The binder, a nanobody, covered a face of the target built mostly from two stretches of helix, with a short loop beside them. That face was mixed in character, with greasy patches broken up by acidic and basic side chains. The target was the Fe/S biogenesis protein NfuA from Planctomycetota, and the sequence used may be only one of its domains. Every structure and every binding outcome in these notes was computed; none was measured at the bench.

Target sequence: MPTPAIDPALAHLEPHVRRVIDEFRPYILADGGDIEFLGIDARRMVRVRLKGACVGCPASFNTLQMGLERLMLAQVPSVRGVENSP

Starting binder sequence: QVQLVETGGGLVQAGGSLRLSCAASGNISSIKFLGWYRQAPGKQRELVAAIFPGDIAIYADSVQGRFTISRDNAKNAVYLQMNSLTPEDTAVYFCNAIKVLGSSSSDVNVYWGQGTQVTVSS

Structure prediction before any mutation:
Amino acid sequence: MPTPAIDPALAHLEPHVRRVIDEFRPYILADGGDIEFLGIDARRMVRVRLKGACVGCPASFNTLQMGLERLMLAQVPSVRGVENSP
Amino acid sequence: QVQLVETGGGLVQAGGSLRLSCAASGNISSIKFLGWYRQAPGKQRELVAAIFPGDIAIYADSVQGRFTISRDNAKNAVYLQMNSLTPEDTAVYFCNAIKVLGSSSSDVNVYWGQGTQVTVSS
Repeated sequence: MPTPAIDPALAHLEPHVRRVIDEFRPYILADGGDIEFLGIDARRMVRVRLKGACVGCPASFNTLQMGLERLMLAQVPSVRGVENSP
Repeated sequence: QVQLVETGGGLVQAGGSLRLSCAASGNISSIKFLGWYRQAPGKQRELVAAIFPGDIAIYADSVQGRFTISRDNAKNAVYLQMNSLTPEDTAVYFCNAIKVLGSSSSDVNVYWGQGTQVTVSS
């Protein structure tokens, strides 16, 4: 499903959320993975999928996800966090 | 153009401390990701600590509260202070830097050091 699932009340956040993900993507690509934006749900959670060569190393993905979440909250404070949907 | 060399590893008793240093041959002040990874025998490499854009420091759950990452741009160095070490911290520790060259997310240089051995005895 290539179309992100975005709560209509939060649609104005999409460009800002995508910008943060794009800023973060080089650091995931360098670790052999990638990141897909899945949407923003009614809980104000940014939903992503971390994928690629590091699928079997969840500790690194957890640590990278924490970095993304901190960056996201700093730049888009109206969201509550980032959630990885494998 | 950046070369990274780790020092400060060694043998230490459980409960002890070590400070790893990562000396860079090139200027690191423009580098927005600086990290320490480790790899124990038979295990996958894992990210232990990193400095992200905005000088945000992050840590793996297993080291949170015991390890501290820092940078000194004037000395062109990255450090990892490791306290309260346990045998599970035994690994080769690698310094890592990621330099973004342009606006494209795929336009990066990735630098790795050769690693320094940390061995924690019980």

Residues in both chains were numbered sequentially along the sequences shown, so the nanobody numbers do not follow an antibody scheme.

On the target, the first helical stretch offered Asp22, Glu23, Phe24, Arg25, Pro26, Tyr27, Leu29, Ala30 and Asp31. The second ran from Ala59 to Gln75 and included Thr63, Leu64, Met66, Gly67, Arg70 and Leu71. Gly56 and Cys57 lay in the loop. In the starting model, the binder's CDR2 lay against both helical stretches: Phe52 met Phe24, Leu64 and Gly67, while Ile56 rested on Arg70 and Leu71. CDR3 covered the region from Arg25 to Ala30. Two framework residues also took part, with Tyr37 hydrogen bonding to Asp31 and the backbone of Leu47 hydrogen bonding to Ser60.

## Candidate 1: A57L

The first candidate carried a single CDR2 mutation, A57L. In the binder, A57L was predicted to produce much tighter binding than the parent, here the starting design. Ala57 had used its backbone to hydrogen bond with the target's Arg70, and Leu57 kept that bond. Elsewhere, the binder's Pro53 gained contact with Phe24, while Ile98 lost contact with Ala30. The new side chain itself reached no target residue, so the contacts did not explain the size of the gain. This candidate became the parent.

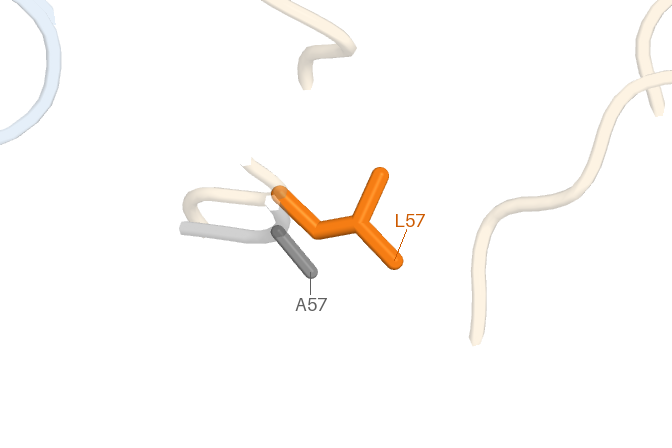
Close-up of A57L, with the old side chain in gray, the new one in orange and the target in blue; no target residue is close enough to be drawn. Each close-up shows one of several predicted models, with close polar atoms joined by dashes; the text follows the consensus of the predictions, so the two can differ.

## Candidate 2: I58N, S106W

Two mutations were made together, I58N in CDR2 and S106W in CDR3. Against the parent, the double variant was predicted to lose heavily on affinity. Ile58 had sat against Thr63, Met66, Gly67 and Arg70 of the target, and Ser106 had only grazed Arg25 and Leu29. With both changes in place, the model could not settle the binder in a trustworthy position, so no new contacts could be read. Asparagine is more polar than isoleucine and would be expected to pack less well there, but the pair did not show which mutation did the harm. The parent stayed.

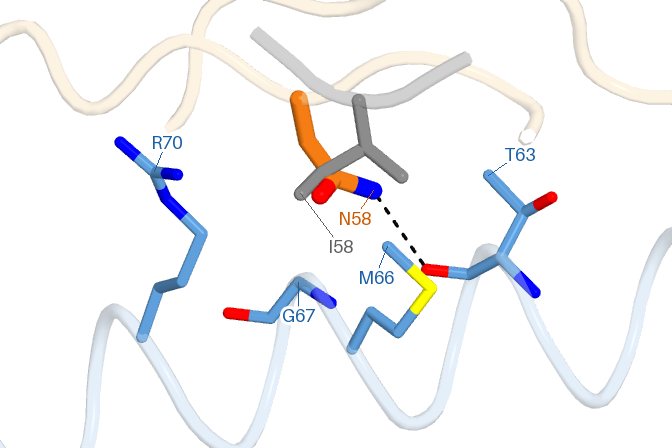
Close-up of I58N, with the target's Thr63, Met66, Gly67 and Arg70 drawn.

## Candidate 3: K32D

The next candidate reversed a charge in CDR1 with K32D. The model said that this mutation weakened the interface with the target, a plain loss rather than a severe one. Lys32 had made only marginal contact with the target's Tyr27, whereas Asp32 lay firmly against it. Phe33 also gained contact with Tyr27, and Ile98 with Ala30. In exchange, Leu34 let go of Tyr27, Leu47 of Ser60 and Phe52 of Leu64. The better local contact evidently did not pay for the change. A negative charge near a helix that carries Asp22 and Glu23 may have been unwelcome, though that is an inference. The parent was kept.

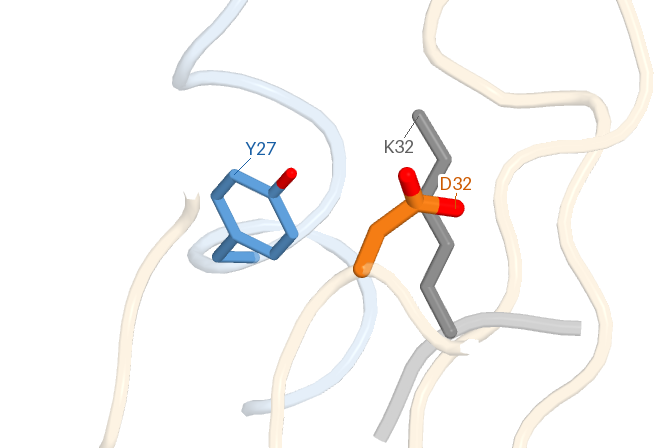
Close-up of K32D, with the target's Tyr27 drawn.

## Candidate 4: S106T

Here a CDR3 serine gained one methyl group through S106T. In silico, the variant's affinity declined relative to the parent. At the mutated position nothing visible had changed, since Ser106 and Thr106 both made slight contact with Arg25 and Leu29. The differences lay further off: Leu47 lost Ser60, Pro53 lost Phe24 and Val100 lost Pro26. Those losses agreed with the predicted outcome, but the contacts did not show how so small a mutation would have caused them. The parent was unchanged.

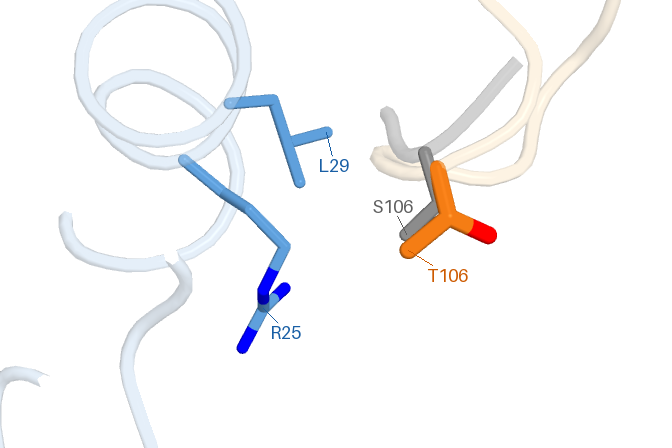
Close-up of S106T, with the target's Arg25 and Leu29 drawn.

## Candidate 5: K32D, G54L

This candidate combined K32D in CDR1 with G54L in CDR2. There was reason to expect that the pair made binding to the target weaker, again by a plain margin. Lys32 had touched Tyr27 only lightly, and this time Asp32 did no more. Gly54 had no steady partner on the target, while Leu54 reached Leu71. Phe33 gained Tyr27, but Leu34 lost it, Phe52 lost Leu64 and Pro53 lost Glu23. A greasy side chain meeting Leu71 is sensible chemistry, yet it did not rescue the pair. K32D had also been predicted to weaken binding alone, so the contribution of G54L remained open. The parent stayed in place.

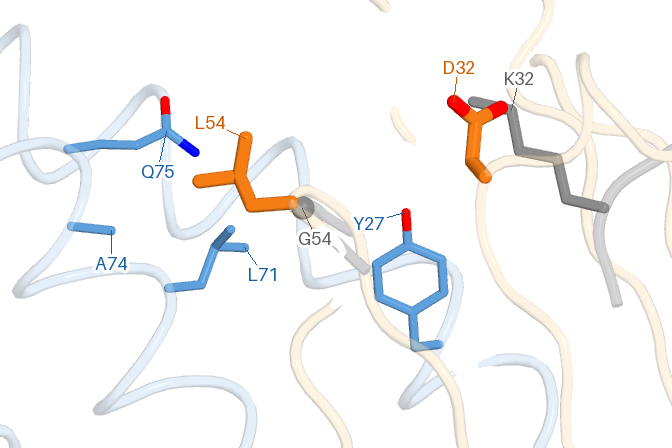
Close-up of G54L and K32D, with the target's Tyr27, Leu71, Ala74 and Gln75 drawn.

## Candidate 6: F52I, G54L

Both mutations fell in CDR2: F52I, which replaced an aromatic ring with a smaller branched side chain, and G54L. Together in the binder, they were predicted to produce much tighter binding than the parent. Phe52 had touched Phe24, Tyr27, Leu64 and Gly67; Ile52 kept only Phe24 and Gly67. Gly54 had lacked a steady contact, whereas Leu54 lay against Leu71 and Gln75. Around them, Phe33 and Val100 gained Tyr27 and Ile98 gained Ala30, while Leu34 lost Tyr27, Tyr37 lost its packing on Asp31 and Pro53 lost Phe24. The added hydrophobic contact at Leu71 probably helped, but the credit could not be divided between the two mutations. This candidate became the new parent, carrying Ile52, Leu54 and Leu57.

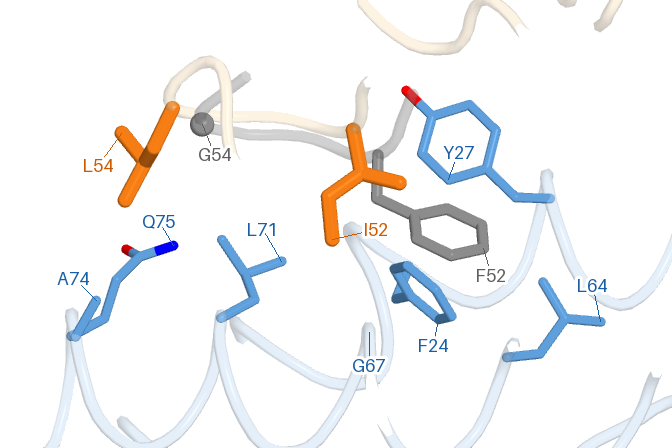
Close-up of F52I and G54L, with the target's Phe24, Tyr27, Leu64, Gly67, Leu71, Ala74 and Gln75 drawn.

## Candidate 7: I52Y

Position 52 was changed again, this time with I52Y, which returned an aromatic ring to CDR2. Against the parent, the variant was predicted to lose badly on affinity. Tyr52 still met Phe24 and Gly67, just as Ile52 had. The damage appeared among its neighbors: Leu47 lost both its backbone hydrogen bond to Ser60 and its contact with Leu64, and Pro53 lost Leu71. Ile58 gained Met66, which was little compensation. The bulkier, more polar side chain may have fitted this spot less comfortably. The parent was retained.

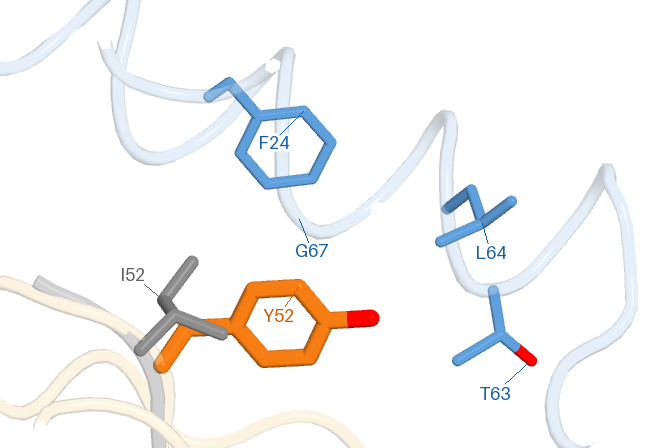
Close-up of I52Y, with the target's Phe24, Thr63, Leu64 and Gly67 drawn.

## Candidate 8: I56M

I56M exchanged one hydrophobic CDR2 side chain for another that was longer and unbranched. The model said that it weakened the interface with the target, by a plain margin. Ile56 had rested on Arg70 and Leu71, but Met56 held only Arg70. Some contacts arrived elsewhere: Leu34 met Tyr27, Tyr37 packed on Asp31 and the backbone of Ile51 hydrogen bonded to Tyr27. Others went, with Phe33 leaving Tyr27 and Ile98 leaving both Tyr27 and Ala30. The lost hydrophobic contact with Leu71 was a likely part of the cost. The parent stood.

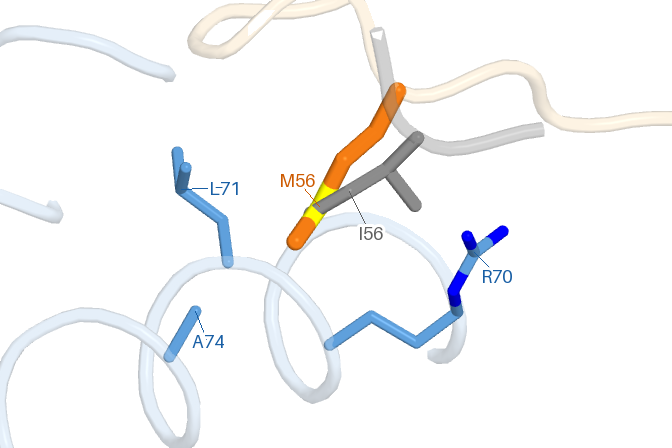
Close-up of I56M, with the target's Arg70, Leu71 and Ala74 drawn.

## Candidate 9: V110T

V110T, near the end of CDR3, swapped a greasy side chain for a more polar one of similar size. In silico, the variant's affinity was on par with the parent's. Val110 had made only a faint contact with the target's Ala30, and Thr110 did the same. With so little resting on this side chain, a modest change in polarity would be expected to matter little. The parent was kept.

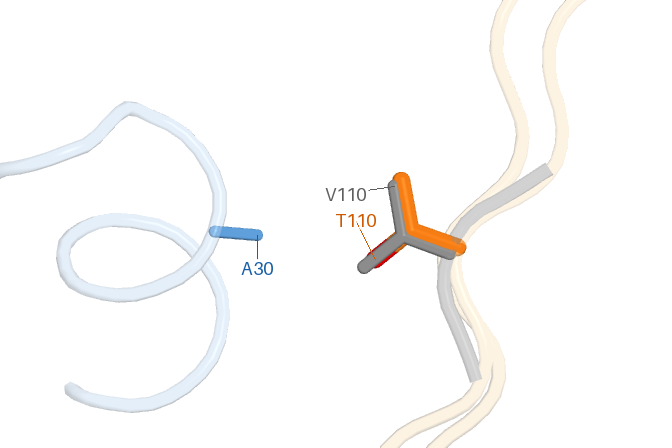
Close-up of V110T, with the target's Ala30 drawn.

## Candidate 10: I52H, I56Y

Two CDR2 isoleucines were replaced at once, by I52H and I56Y. There was reason to expect that the pair made binding to the target much weaker. In the parent, Ile52 met Phe24 and Gly67, while Ile56 met Arg70 and Leu71. The model found no dependable placement for the double variant, so its new contacts could not be described. Both replacements brought rings and more polarity to positions that had held compact hydrophobic side chains, a plausible source of trouble. How the loss divided between them was not resolved. The parent stayed.

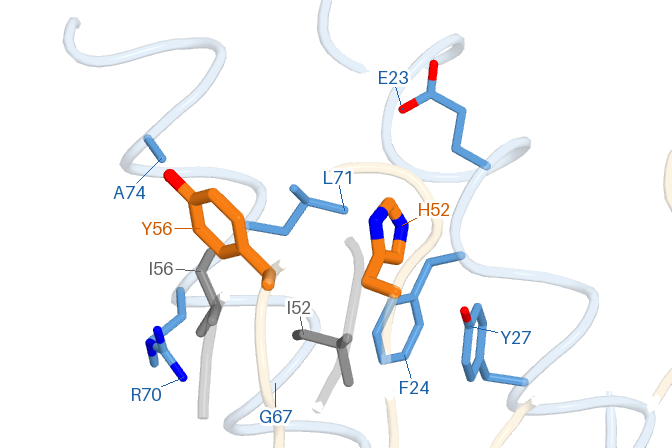
Close-up of I52H and I56Y, with the target's Glu23, Phe24, Tyr27, Gly67, Arg70, Leu71 and Ala74 drawn.

## Candidate 11: Y59E, S105R

This candidate paired Y59E in CDR2 with S105R in CDR3. In the binder, the two together were predicted to produce binding equivalent to the parent's. Tyr59 had brushed Thr63 and Met66, and Glu59 did likewise. Ser105 had packed on Arg25 and Pro26; Arg105 kept both, added Asp22 and formed a salt bridge with it. Ile58 also gained Met66. The new arginine, however, sat close to the target's Arg25, and repulsion between like charges may have offset the attraction to Asp22. The parent did not change.

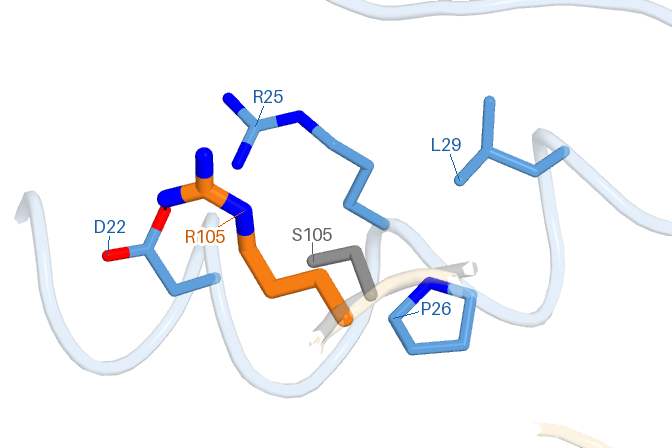
Close-up of S105R, with the target's Asp22, Arg25, Pro26 and Leu29 drawn.

## Candidate 12: F33H

F33H put a smaller, more polar ring into CDR1. Against the parent, the variant was predicted to lose on affinity by a large margin. Phe33 had packed on Tyr27 and Leu64, and His33 kept only Tyr27. Tyr37 lost its hydrogen bond to Asp31, and Val100 lost Tyr27. New contacts did appear, from Ile52 to Tyr27, Ile98 to Pro26 and Ser105 to Asp22, but they did not make up the difference. Histidine's polarity would be expected to suit Leu64 less well than phenylalanine did. The parent remained.

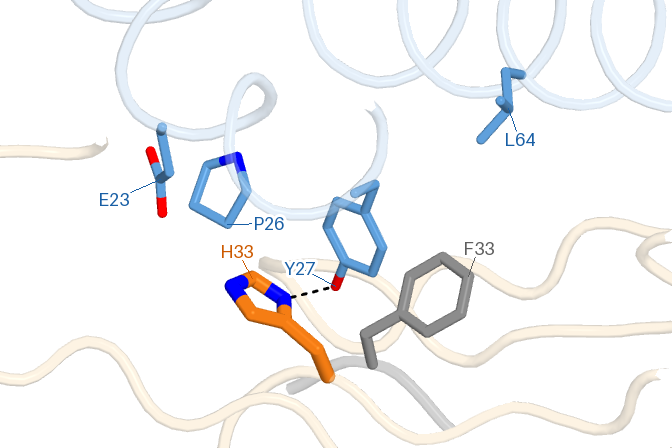
Close-up of F33H, with the target's Glu23, Pro26, Tyr27 and Leu64 drawn.

## Candidate 13: L57M, S106A

L57M in CDR2 was combined with S106A in CDR3. The model said that the pair left the interface with the target intact. Leu57 had hydrogen bonded to Arg70 through its backbone, and Met57 preserved that bond. Ser106 and Ala106 both made only passing contact with Leu29. Ser105 gained a side-chain hydrogen bond to the backbone of Asp22, without a predicted improvement overall. Methionine is also hydrophobic and of comparable size to leucine, which fitted the even result. The parent was kept.

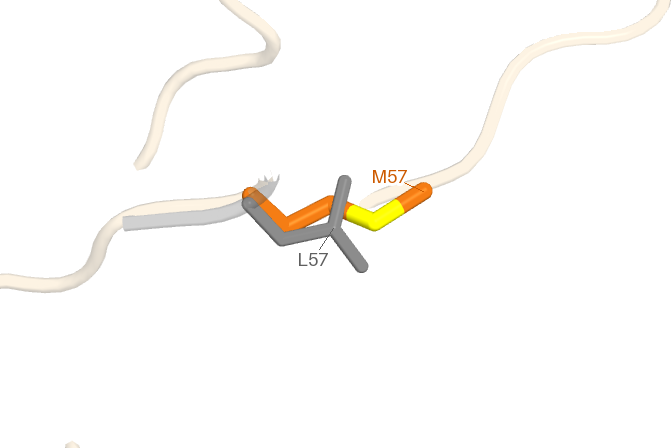
Close-up of L57M; no target residue is close enough to be drawn.

## Candidate 14: F33S, I56V

Two hydrophobic side chains were trimmed together, by F33S in CDR1 and I56V in CDR2. In silico, the double variant's affinity declined sharply relative to the parent. Phe33 had met Tyr27 and Leu64, but Ser33 kept only Tyr27. Ile56 had met Arg70 and Leu71, but Val56 kept only Arg70. Val100 lost Pro26 and Tyr27, and Ser105 lost Pro26, while Tyr37 gained Asp31, Ile52 gained Tyr27 and Ile98 gained Pro26. Less hydrophobic surface at both sites probably contributed, in shares the pair could not reveal. The parent stayed.

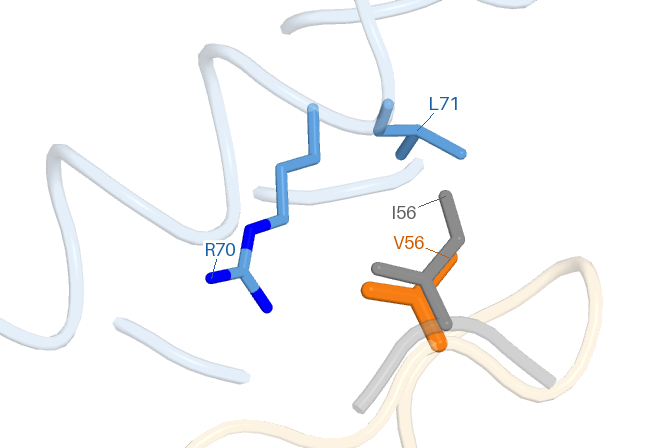
Close-up of I56V, with the target's Arg70 and Leu71 drawn.

## Candidate 15: F33M

F33M kept a hydrophobic side chain in CDR1 but removed its aromatic ring. There was reason to expect that it made binding to the target much weaker. Phe33 had packed on Tyr27 and Leu64; Met33 held Tyr27 and lost Leu64. Val100 also lost its contact with Tyr27. Greasiness alone therefore did not appear to be enough here, and the missing contact with Leu64 was a reasonable suspect. The parent was retained.

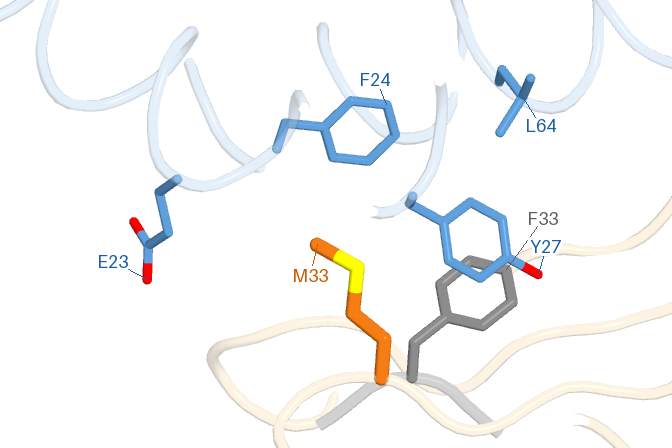
Close-up of F33M, with the target's Glu23, Phe24, Tyr27 and Leu64 drawn.

## Candidate 16: I52D

I52D placed a negative charge in the middle of CDR2. In the binder, it was predicted to produce far looser binding than the parent. Ile52 had packed on Phe24 and Gly67, whereas Asp52 made only weak contact with Tyr27, Gly67 and Leu71. Phe33 and Ile98 lost Tyr27, and Ile56 lost Leu71. Leu34 and Ala50 gained Tyr27, and Tyr37 gained packing on Asp31. A charged side chain is a poor substitute for a hydrophobic one beside Phe24, which probably accounted for part of the loss. The parent remained in place.

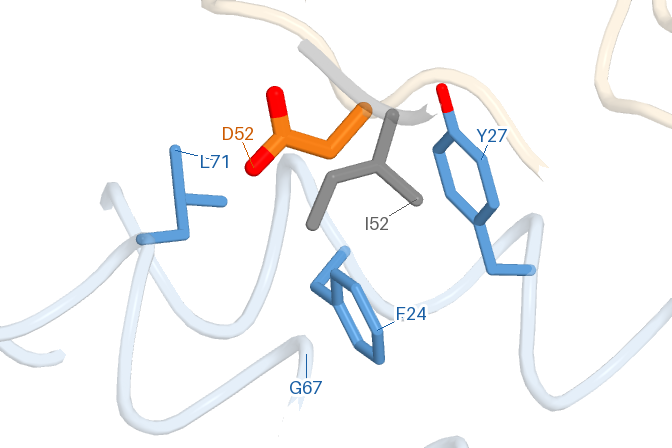
Close-up of I52D, with the target's Phe24, Tyr27, Gly67 and Leu71 drawn.

## Candidate 17: Y59Q

Y59Q replaced a CDR2 tyrosine with a smaller, polar, uncharged side chain. Against the parent, the variant was predicted to tie on affinity. Tyr59 had touched Thr63 and Met66 only lightly, and Gln59 did the same, with no other contact changes. The ring evidently carried little of the modelled interface, so losing it cost little. The parent stood.

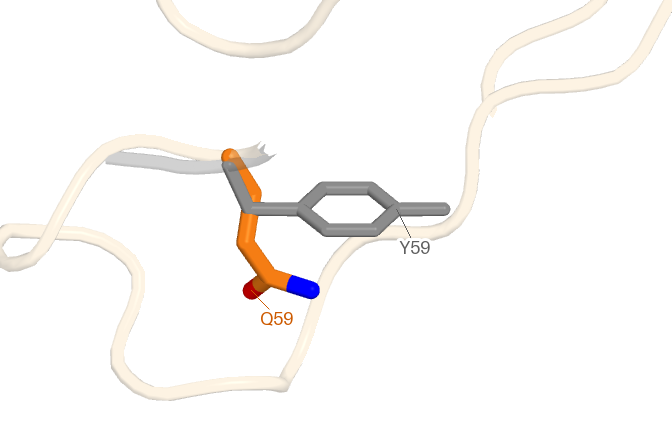
Close-up of Y59Q; no target residue is close enough to be drawn.

## Candidate 18: K32R, I58Y

K32R in CDR1 preserved a positive charge, while I58Y in CDR2 introduced a larger aromatic side chain. The model said that the pair greatly weakened the interface with the target. Lys32 had made slight contact with Tyr27, and Ile58 had packed on Thr63 and Gly67. No reliable arrangement emerged for the double variant, leaving its contacts unknown. Tyrosine's extra bulk may have been hard to fit at position 58, but the pair did not isolate that effect. The parent was not replaced.

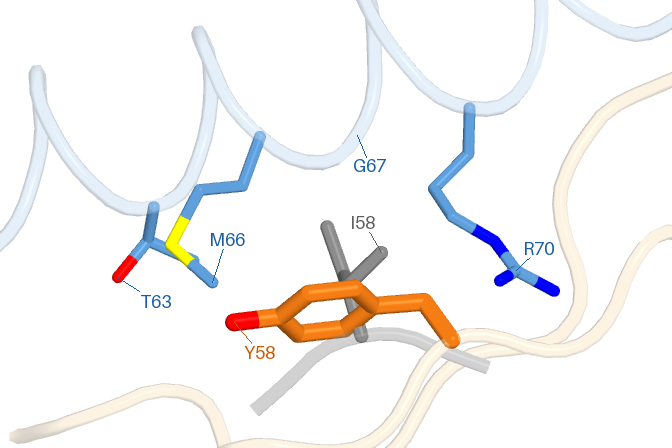
Close-up of I58Y, with the target's Thr63, Met66, Gly67 and Arg70 drawn.

## The parent at the close

The best design was the one from candidate 6, which differed from the starting binder by F52I, G54L and A57L. Its affinity was predicted to be far better than the starting design's.

Final binder sequence: QVQLVETGGGLVQAGGSLRLSCAASGNISSIKFLGWYRQAPGKQRELVAAIIPLDILIYADSVQGRFTISRDNAKNAVYLQMNSLTPEDTAVYFCNAIKVLGSSSSDVNVYWGQGTQVTVSS

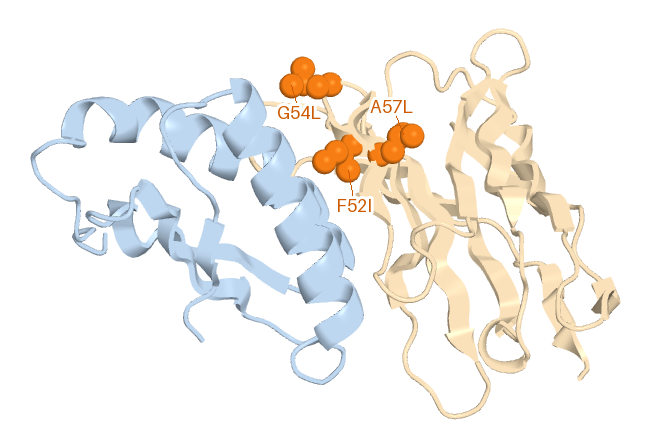
The whole final complex, with the target in pale blue, the binder in pale orange and the side chains that differ from the start as orange spheres.

## What this target wanted from a binder

The predictions favored a hydrophobic CDR2 laid against the target's second helical stretch and Phe24. At position 52, isoleucine was the preferred residue in the final setting: tyrosine and aspartate each cost a great deal alone, and histidine fared badly in a pair. Position 56 favored isoleucine, which reached both Arg70 and Leu71. Methionine and valine each lost Leu71, although valine was tested only alongside another mutation. Isoleucine at 58 also looked worth keeping, with the caution that both replacements came in pairs.

Position 33 called for phenylalanine. Histidine and methionine were each much worse alone, and serine was much worse in a pair; all three kept Tyr27 but lost Leu64. Leucine at 57 was strongly favored over alanine, for reasons the contacts did not show, and methionine there appeared tolerable within a pair. Leucine at 54 offered contact with Leu71, but its own value stayed uncertain because it accompanied one large gain and one loss.

Some positions were more forgiving. Glutamine at 59 and threonine at 110 changed little, as expected where contact was slight. Light contact was no guarantee of freedom, though: S106T was predicted to weaken binding. Aspartate at 32 was best avoided. An arginine at 105 could reach Asp22, but its closeness to Arg25 argued for weighing both charges before counting on a salt bridge. Tyr37 and Leu47 were never mutated, and their modelled hydrogen bonds to Asp31 and Ser60 made them sensible residues to preserve.